# Side-Chain Replacements in a Minibinder Against a LysR-Type Protein

The target was a bacterial HTH lysR-type domain-containing protein, and the sequence used may represent a single domain of it.

Target sequence: MNLAQINYFLALCEAGTFTGAAAICGISQQSLSAAIRRLEHELGRPLFNRGRPVRLSPLGEAVKPHFDAILREIDKVHQLSSEHITHSGNDQGREADPSDGVTCARR

Starting binder sequence: MSEEELKELKKYIDEALKTFQKHLIELKKIVKKYNGGGSKRVIKFLKRILKDFIELKIEVMKNA

Co-folded model of the target and the binder:
């Protein structure tokens, strides 16, 4: 599990379609769908119901506001940390996250 | 970094920690309700991120 999976979940909530969410995140629809399936596997239940438009499941509705708030706080702190800690210009020595699924926020 | 900027950074990190902890508690309740406590990996992951926030706060305090 990683932050990208949660970011993609929230992008899908906003866009209402897998294609639209993939465009927001700058990844393929296949990568977005795979990331959502991995997150659903980690939670043990679907986050979205099948059909058109894409709709949140009961679990999806319950977790969405908390995932949204947590990612907002992460983004705020990362922005400030970047300004404070990375005086040498970047973070090459840290987790240099090599994940194929680049988060919409990127880190 | 000026004292004003450092004071604002400390306040901001403290508020972020409180908000994160609040929503993590709610997520733990939701995961337990829907999965009967089976999906501990999500909670473990988010707890690790919270620990990183605490370590960042400590690092900021050292550099003040």
């Amino acid at each position: 599990m990683n932050l990208a999976q949660i970011n993609y979940f929230l992008a899908l909530c906003e866009a209402g379609t897998f294609t639209g969410a993939a465009a927001i995140c700058g990844i393929s629809q296949q990568s977005l769908s795979a990331a959502i399936r991995r997150l659903e596997h980690e939670l043990g239940r679907p986050l979205f119901n099948r059909g058109r438009p894409v709709r949140l499941s009961p679990l999806g509705e319950a977790v969405k506001p908390h995932f949204d708030a947590i990612l907002r706080e992460i983004d705020k702190v990362h922005q400030l940390s970047s300004e404070h800690i990375t005086h040498s210009g970047n973070d090459q020595g840290r987790e240099a996250d090599p994940s194929d699924g680049v988060t919409c926020a990127r880190r | 970094m000026s004292e004003e900027e450092l004071k604002e950074l400390k306040k901001y990190i403290d508020e972020a920690l409180k908000t994160f902890q609040k929503h993590l508690i709610e997520l733990k309740k939701i995961v337990k309700k829907y999965n009967g406590g089976g999906s501990k990996r999500v909670i473990k992951f988010l707890k690790r991120i919270l620990k990183d926030f605490i370590e960042l706060k400590i690092e900021v305090m050292k550099n003040a």

The site was largely helical, with hydrophobic target residues such as L43, V63, F67, I70, I74 and V77 lying among the polar E42, H66 and E73. The 64-residue binder addressed it with two helices joined by a loop. Each mutant was made from the best design so far, termed the working design. All structures and outcomes described here are computed predictions, plausible but unconfirmed by measurement.

## 1. R41W

Binder R41, in the second helix, formed a salt bridge with target E42. Were the binder to take on R41W, the predicted result would be a loss of binding. The tryptophan lay against target M1, E42 and L43, while neighbouring binder V42 lost those same partners. The bulky ring probably displaced existing packing as well as removing the charge pair.

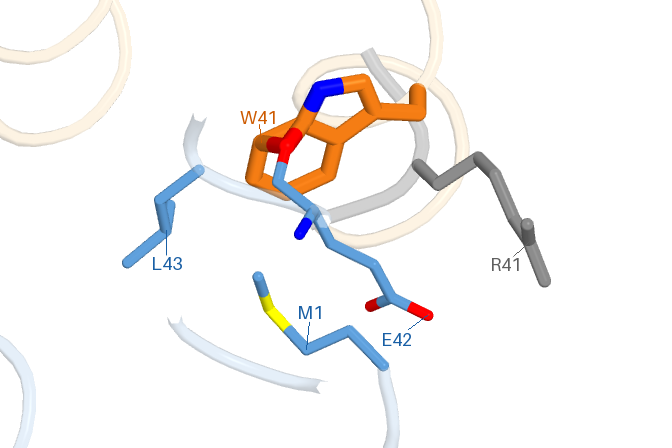
R41W beside target M1, E42 and L43, with the old side chain in gray, the new one in orange and target residues in blue. The close-ups each come from a single predicted structure, whose polar contacts are dashed; the text follows the consensus of the predictions, so the two can differ.

## 2. E26D

Binder E26, in the first helix, rested against target H66. The modelled consequence of E26D was that binding worsened. Aspartate still reached H66, although binder V42 lost contact with target E42. The shorter side chain may have placed its charge less favourably, but the contacts offered no clear explanation.

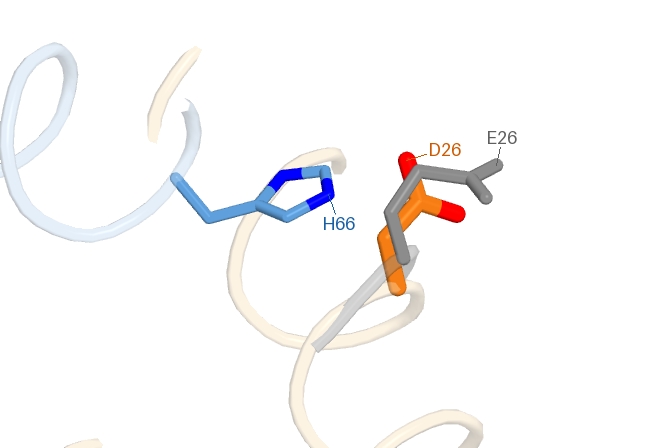
E26D beside target H66.

## 3. H23F

Binder H23, in the first helix, hydrogen-bonded to target H66 and packed against H66, A69 and I70. On this prediction, H23F would make binding much weaker. The mutant could not be placed reliably on the target. A phenyl ring cannot make histidine's hydrogen bond, which suggested that this polar contact helped to locate the helix.

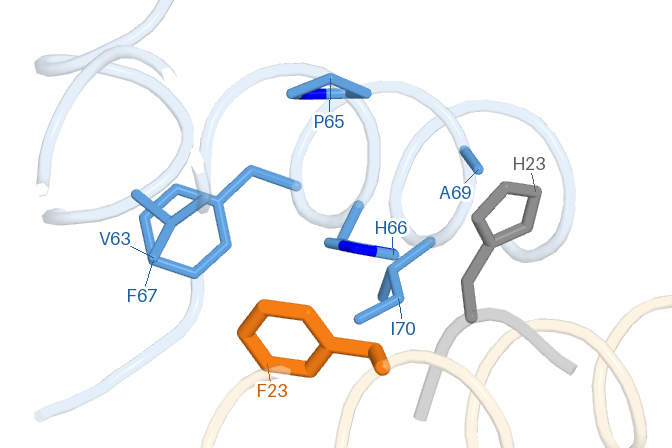
H23F with target residues including H66, A69 and I70.

## 4. D14Q

Binder D14, in the first helix, had no persistent contact with the target. The binder was altered by D14Q, and its predicted grip was thereby greatly tightened. This mutant became the working design.

Glutamine likewise found no lasting partner. Elsewhere, binder F20 gained contact with target E73, L24 with target I70 and V31 with target L43, while binder V42 parted from target M1 and E42, and F45 from target N2. The effect was presumably indirect: glutamine suits a helix better than aspartate does, and removing a negative charge may also have helped.

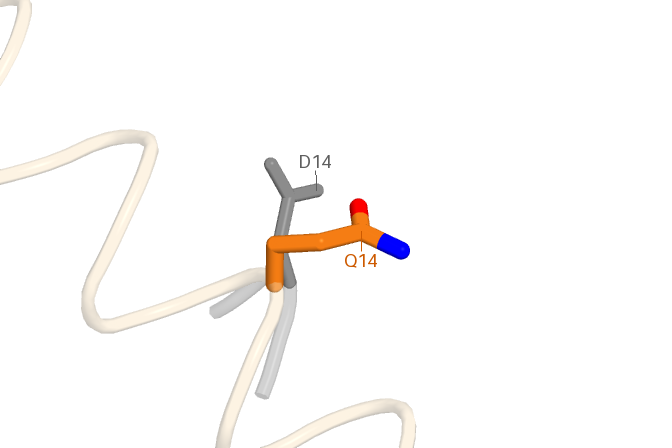
D14Q with the old binder laid onto the new pose and no target residue near enough to draw.

## 5. V60N

Binder V60, late in the second helix, packed against target V77 and S81. If tested, V60N should come out far behind the working design. Asparagine kept the V77 contact and hydrogen-bonded to S81, but packing was lost between binder F20, L24 and L56 and target E73, I70 and V77, respectively. The new bond apparently could not repay the cost of placing an amide against a hydrophobic surface.

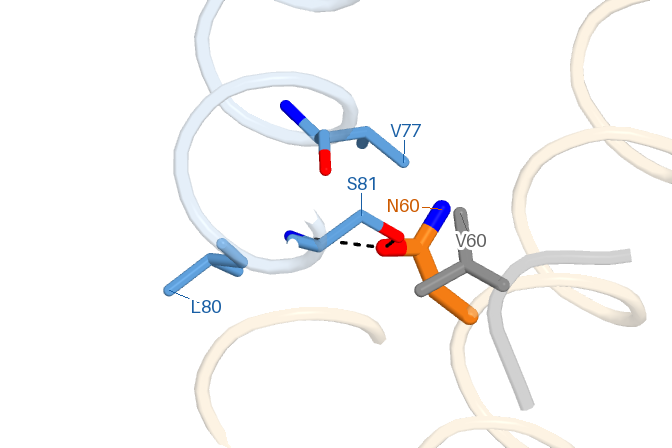
V60N beside target V77, L80 and S81.

## 6. F53H

Binder F53, in the second helix, lay across target E73, I74 and V77. The F53H mutant was predicted to underperform the working design by a wide margin. Histidine retained only I74. Binder L9 gained target H84, but binder F20, V31 and R41 lost target E73, L43 and H41, respectively. The smaller, more polar ring probably covered this patch too poorly.

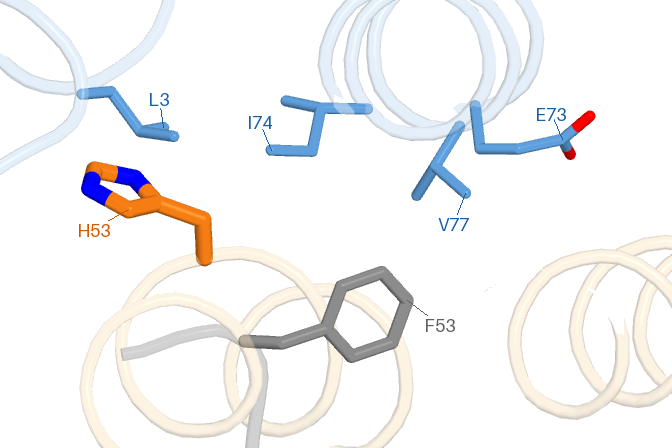
F53H among target L3, E73, I74 and V77.

## 7. D52L

Binder D52, in the second helix, touched N2 and L3 at the target's amino terminus. Were D52L adopted, a large loss of binding would be expected. Leucine met target M1, N2 and I6, while binder Y12 lost target K76 and binder R41 no longer packed against target H41 and E42. A polar side chain may better suit this chain end, where leucine seemed to shift the fit.

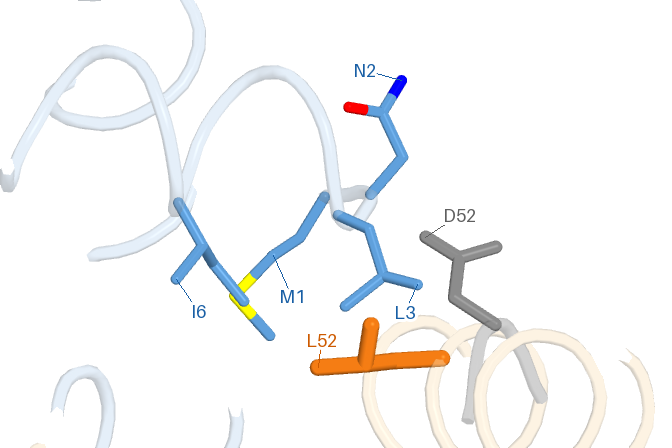
D52L near target M1, N2, L3 and I6, with the old binder laid onto the new pose.

## 8. Y34D

Binder Y34, near the end of the first helix, made a backbone hydrogen bond to target R45 and leaned on P58 and L59. For Y34D, the computed consequence was that binding worsened sharply. No dependable bound arrangement emerged. A short, charged side chain was probably ill suited to the nonpolar surface of proline and leucine.

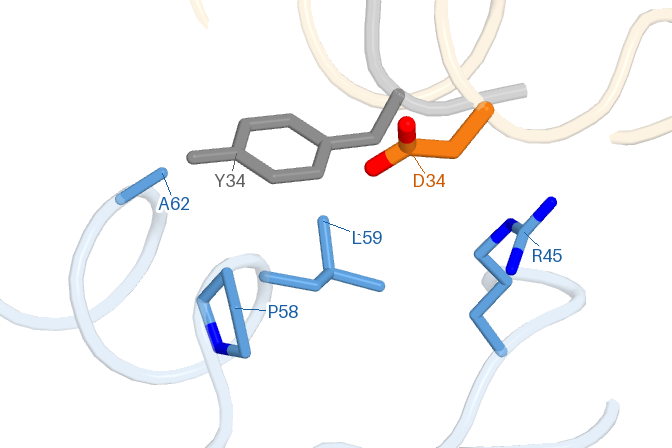
Y34D with target R45, P58, L59 and A62.

## 9. Y34I

Y34I replaced the same binder tyrosine, whose ring covered target P58 and L59. On this prediction, binding would be little different, and the working design kept Y34. Isoleucine preserved the backbone bond to target R45 and packed against R45 and L59. Taken with the aspartate result, this suggested that hydrophobic bulk mattered more here than aromaticity.

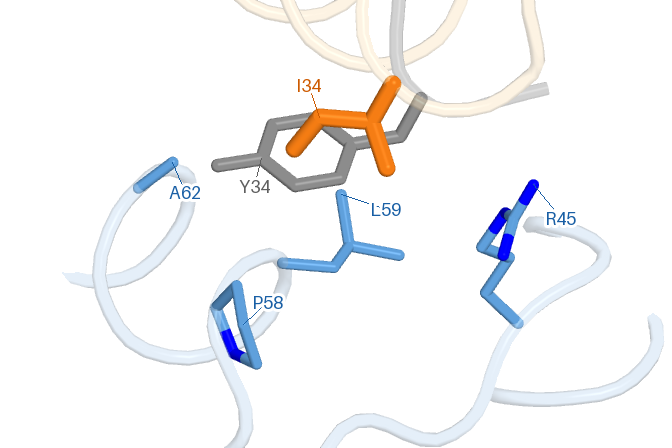
Y34I with target R45, P58, L59 and A62.

## 10. R41Y

In the working design, binder R41 hydrogen-bonded to the backbone of target H41 and lay along H41 and E42. With R41Y, the binder's modelled grip was greatly loosened. Tyrosine touched only E42. Binder N35 and F45 gained target G44 and F67, and binder V42 formed a backbone bond with E42, but binder F20 and L24 lost target E73 and I70. As with tryptophan, a ring seemed a poor substitute for arginine's flexible, charged reach.

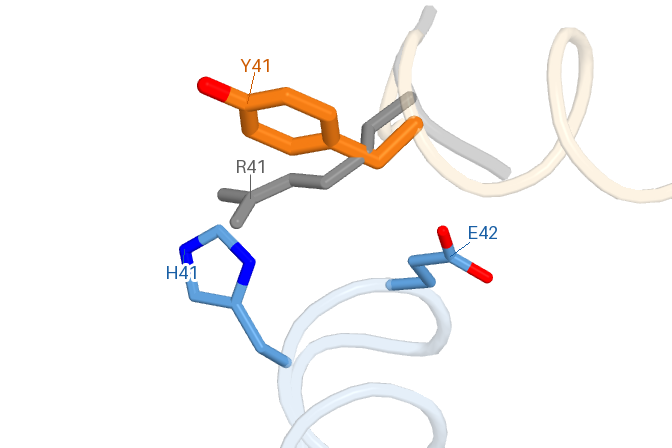
R41Y beside target H41 and E42.

## 11. L27M

Binder L27, in the first helix, sat against target V63, H66 and F67. Put to the test, L27M would be expected to fall far behind the working design. Methionine kept the same partners, yet binder F20, F45 and I49 lost target E73, I6 and L3, respectively. The longer, unbranched chain may have altered how both helices were seated, though the local contacts did not explain so large an effect.

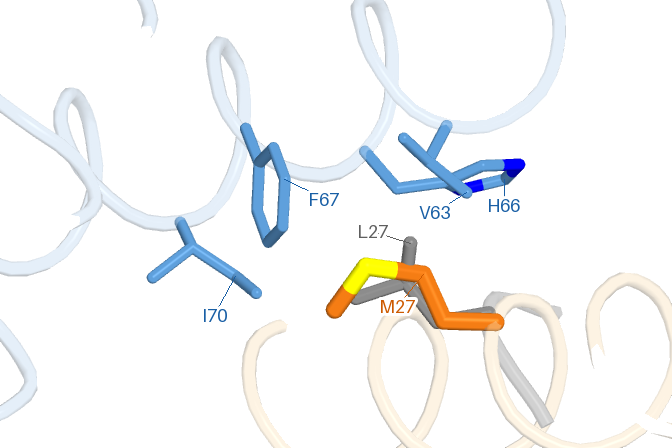
L27M among target V63, H66, F67 and I70.

## 12. Y12K

Binder Y12, in the first helix, contacted target K76 and L80. The Y12K mutant was predicted to outperform the working design and took its place, carrying D14Q forward. Lysine kept the L80 contact and gave up K76. Its aliphatic stem may have supplied enough packing while its charge remained solvated, but the contacts alone did not account for the gain.

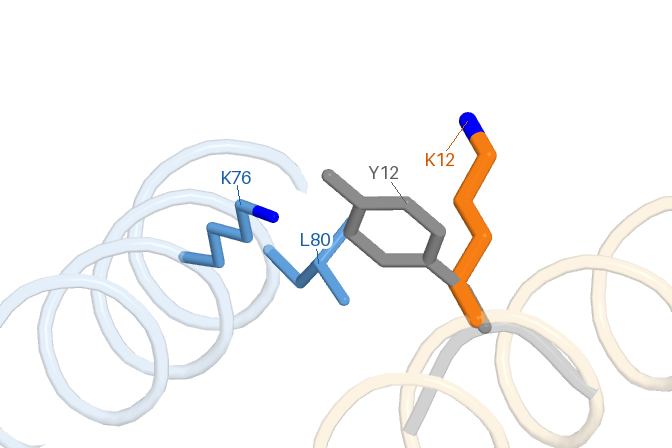
Y12K beside target K76 and L80.

## 13. L27A

L27A shortened the binder leucine that faced target V63, H66 and F67. Were the binder to take on this replacement, the expected result would be weaker binding. Alanine only grazed H66 and F67, while binder I30 came into contact with V63. The space was probably underfilled; together with methionine, this pointed to a preference for both the size and the shape of leucine.

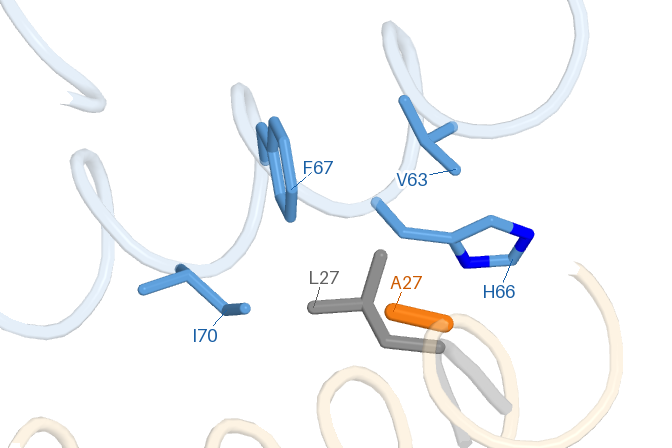
L27A among target V63, H66, F67 and I70.

## 14. I49V

Binder I49, in the second helix, touched target N2, L3 and I6. The predicted consequence of I49V was that binding roughly held, and the working design was left unchanged. Valine reached only I6, which suggested that a smaller branched residue sufficed and that the other contacts added little.

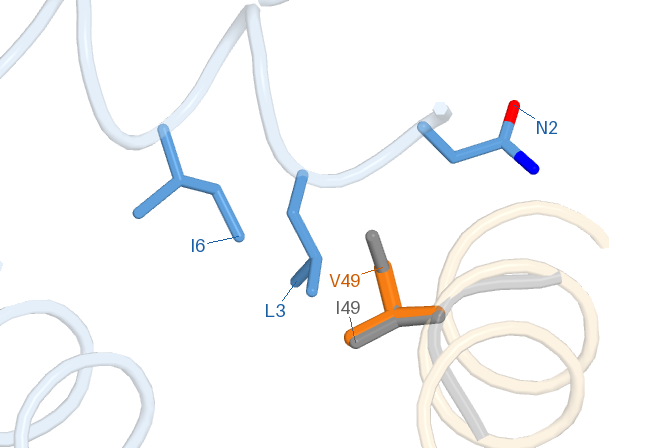
I49V beside target N2, L3 and I6.

## 15. D52N

Binder D52 now hydrogen-bonded to the backbone of target N2 and rested on L3. On this prediction, D52N would leave binding much the same, and it was not carried forward. Asparagine kept L3 without the hydrogen bond, and binder I49 lost its own L3 contact. Set beside D52L, this implied that a small polar residue mattered more than the charge or that particular bond.

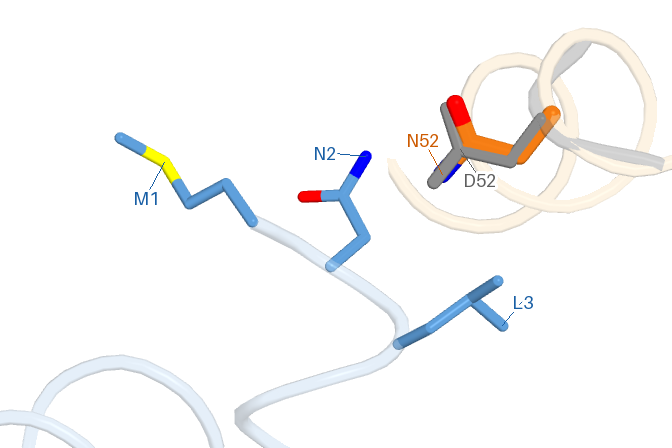
D52N beside target M1, N2 and L3.

## 16. N63S

Binder N63, at the end of the second helix, only brushed target I85. The binder was altered by N63S, and its computed grip stayed about as it was, so N63 was retained. Serine made fuller contact with I85, but this peripheral position appeared to contribute little.

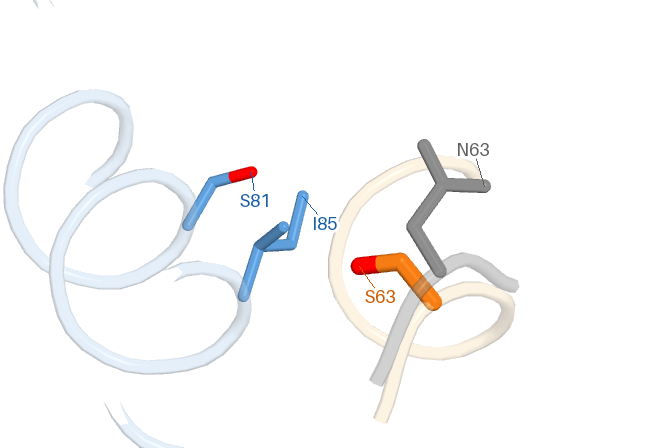
N63S beside target S81 and I85.

## The resulting design and the preferences of the site

The best design overall was D14Q/Y12K, which had a confidently modelled interface and was predicted to bind far better than the starting binder.

Final binder sequence: MSEEELKELKKKIQEALKTFQKHLIELKKIVKKYNGGGSKRVIKFLKRILKDFIELKIEVMKNA

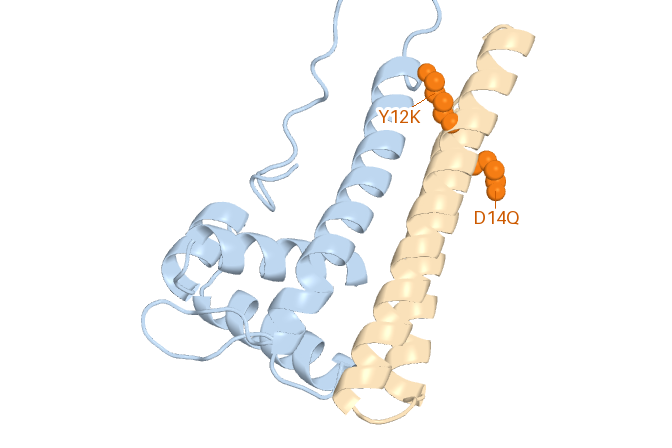
The whole final complex, with the target in pale blue, the binder in pale orange and side chains that differ from the start as orange spheres.

The predictions favoured well-fitted hydrophobic side chains along the target's helices: leucine at binder position 27 against target V63, H66 and F67, phenylalanine at 53 against I74 and V77, valine at 60 against V77, and tyrosine or isoleucine at 34 against L59. Around these they favoured polar residues, namely histidine at binder position 23 for target H66, arginine at 41 for target H41 and E42, and aspartate or asparagine at 52 by the target's amino terminus. Glutamate was preferred to aspartate at binder position 26, whereas 49 and 63 tolerated smaller residues.

The predictions disfavoured polar replacements in the hydrophobic patches, reshaping binder L27, and exchanging polar contact residues for large nonpolar or aromatic ones. The modelled gains came from glutamine at binder position 14 and lysine at 12, which argued for preserving the central contacts and refining positions at or beyond the edge of the interface.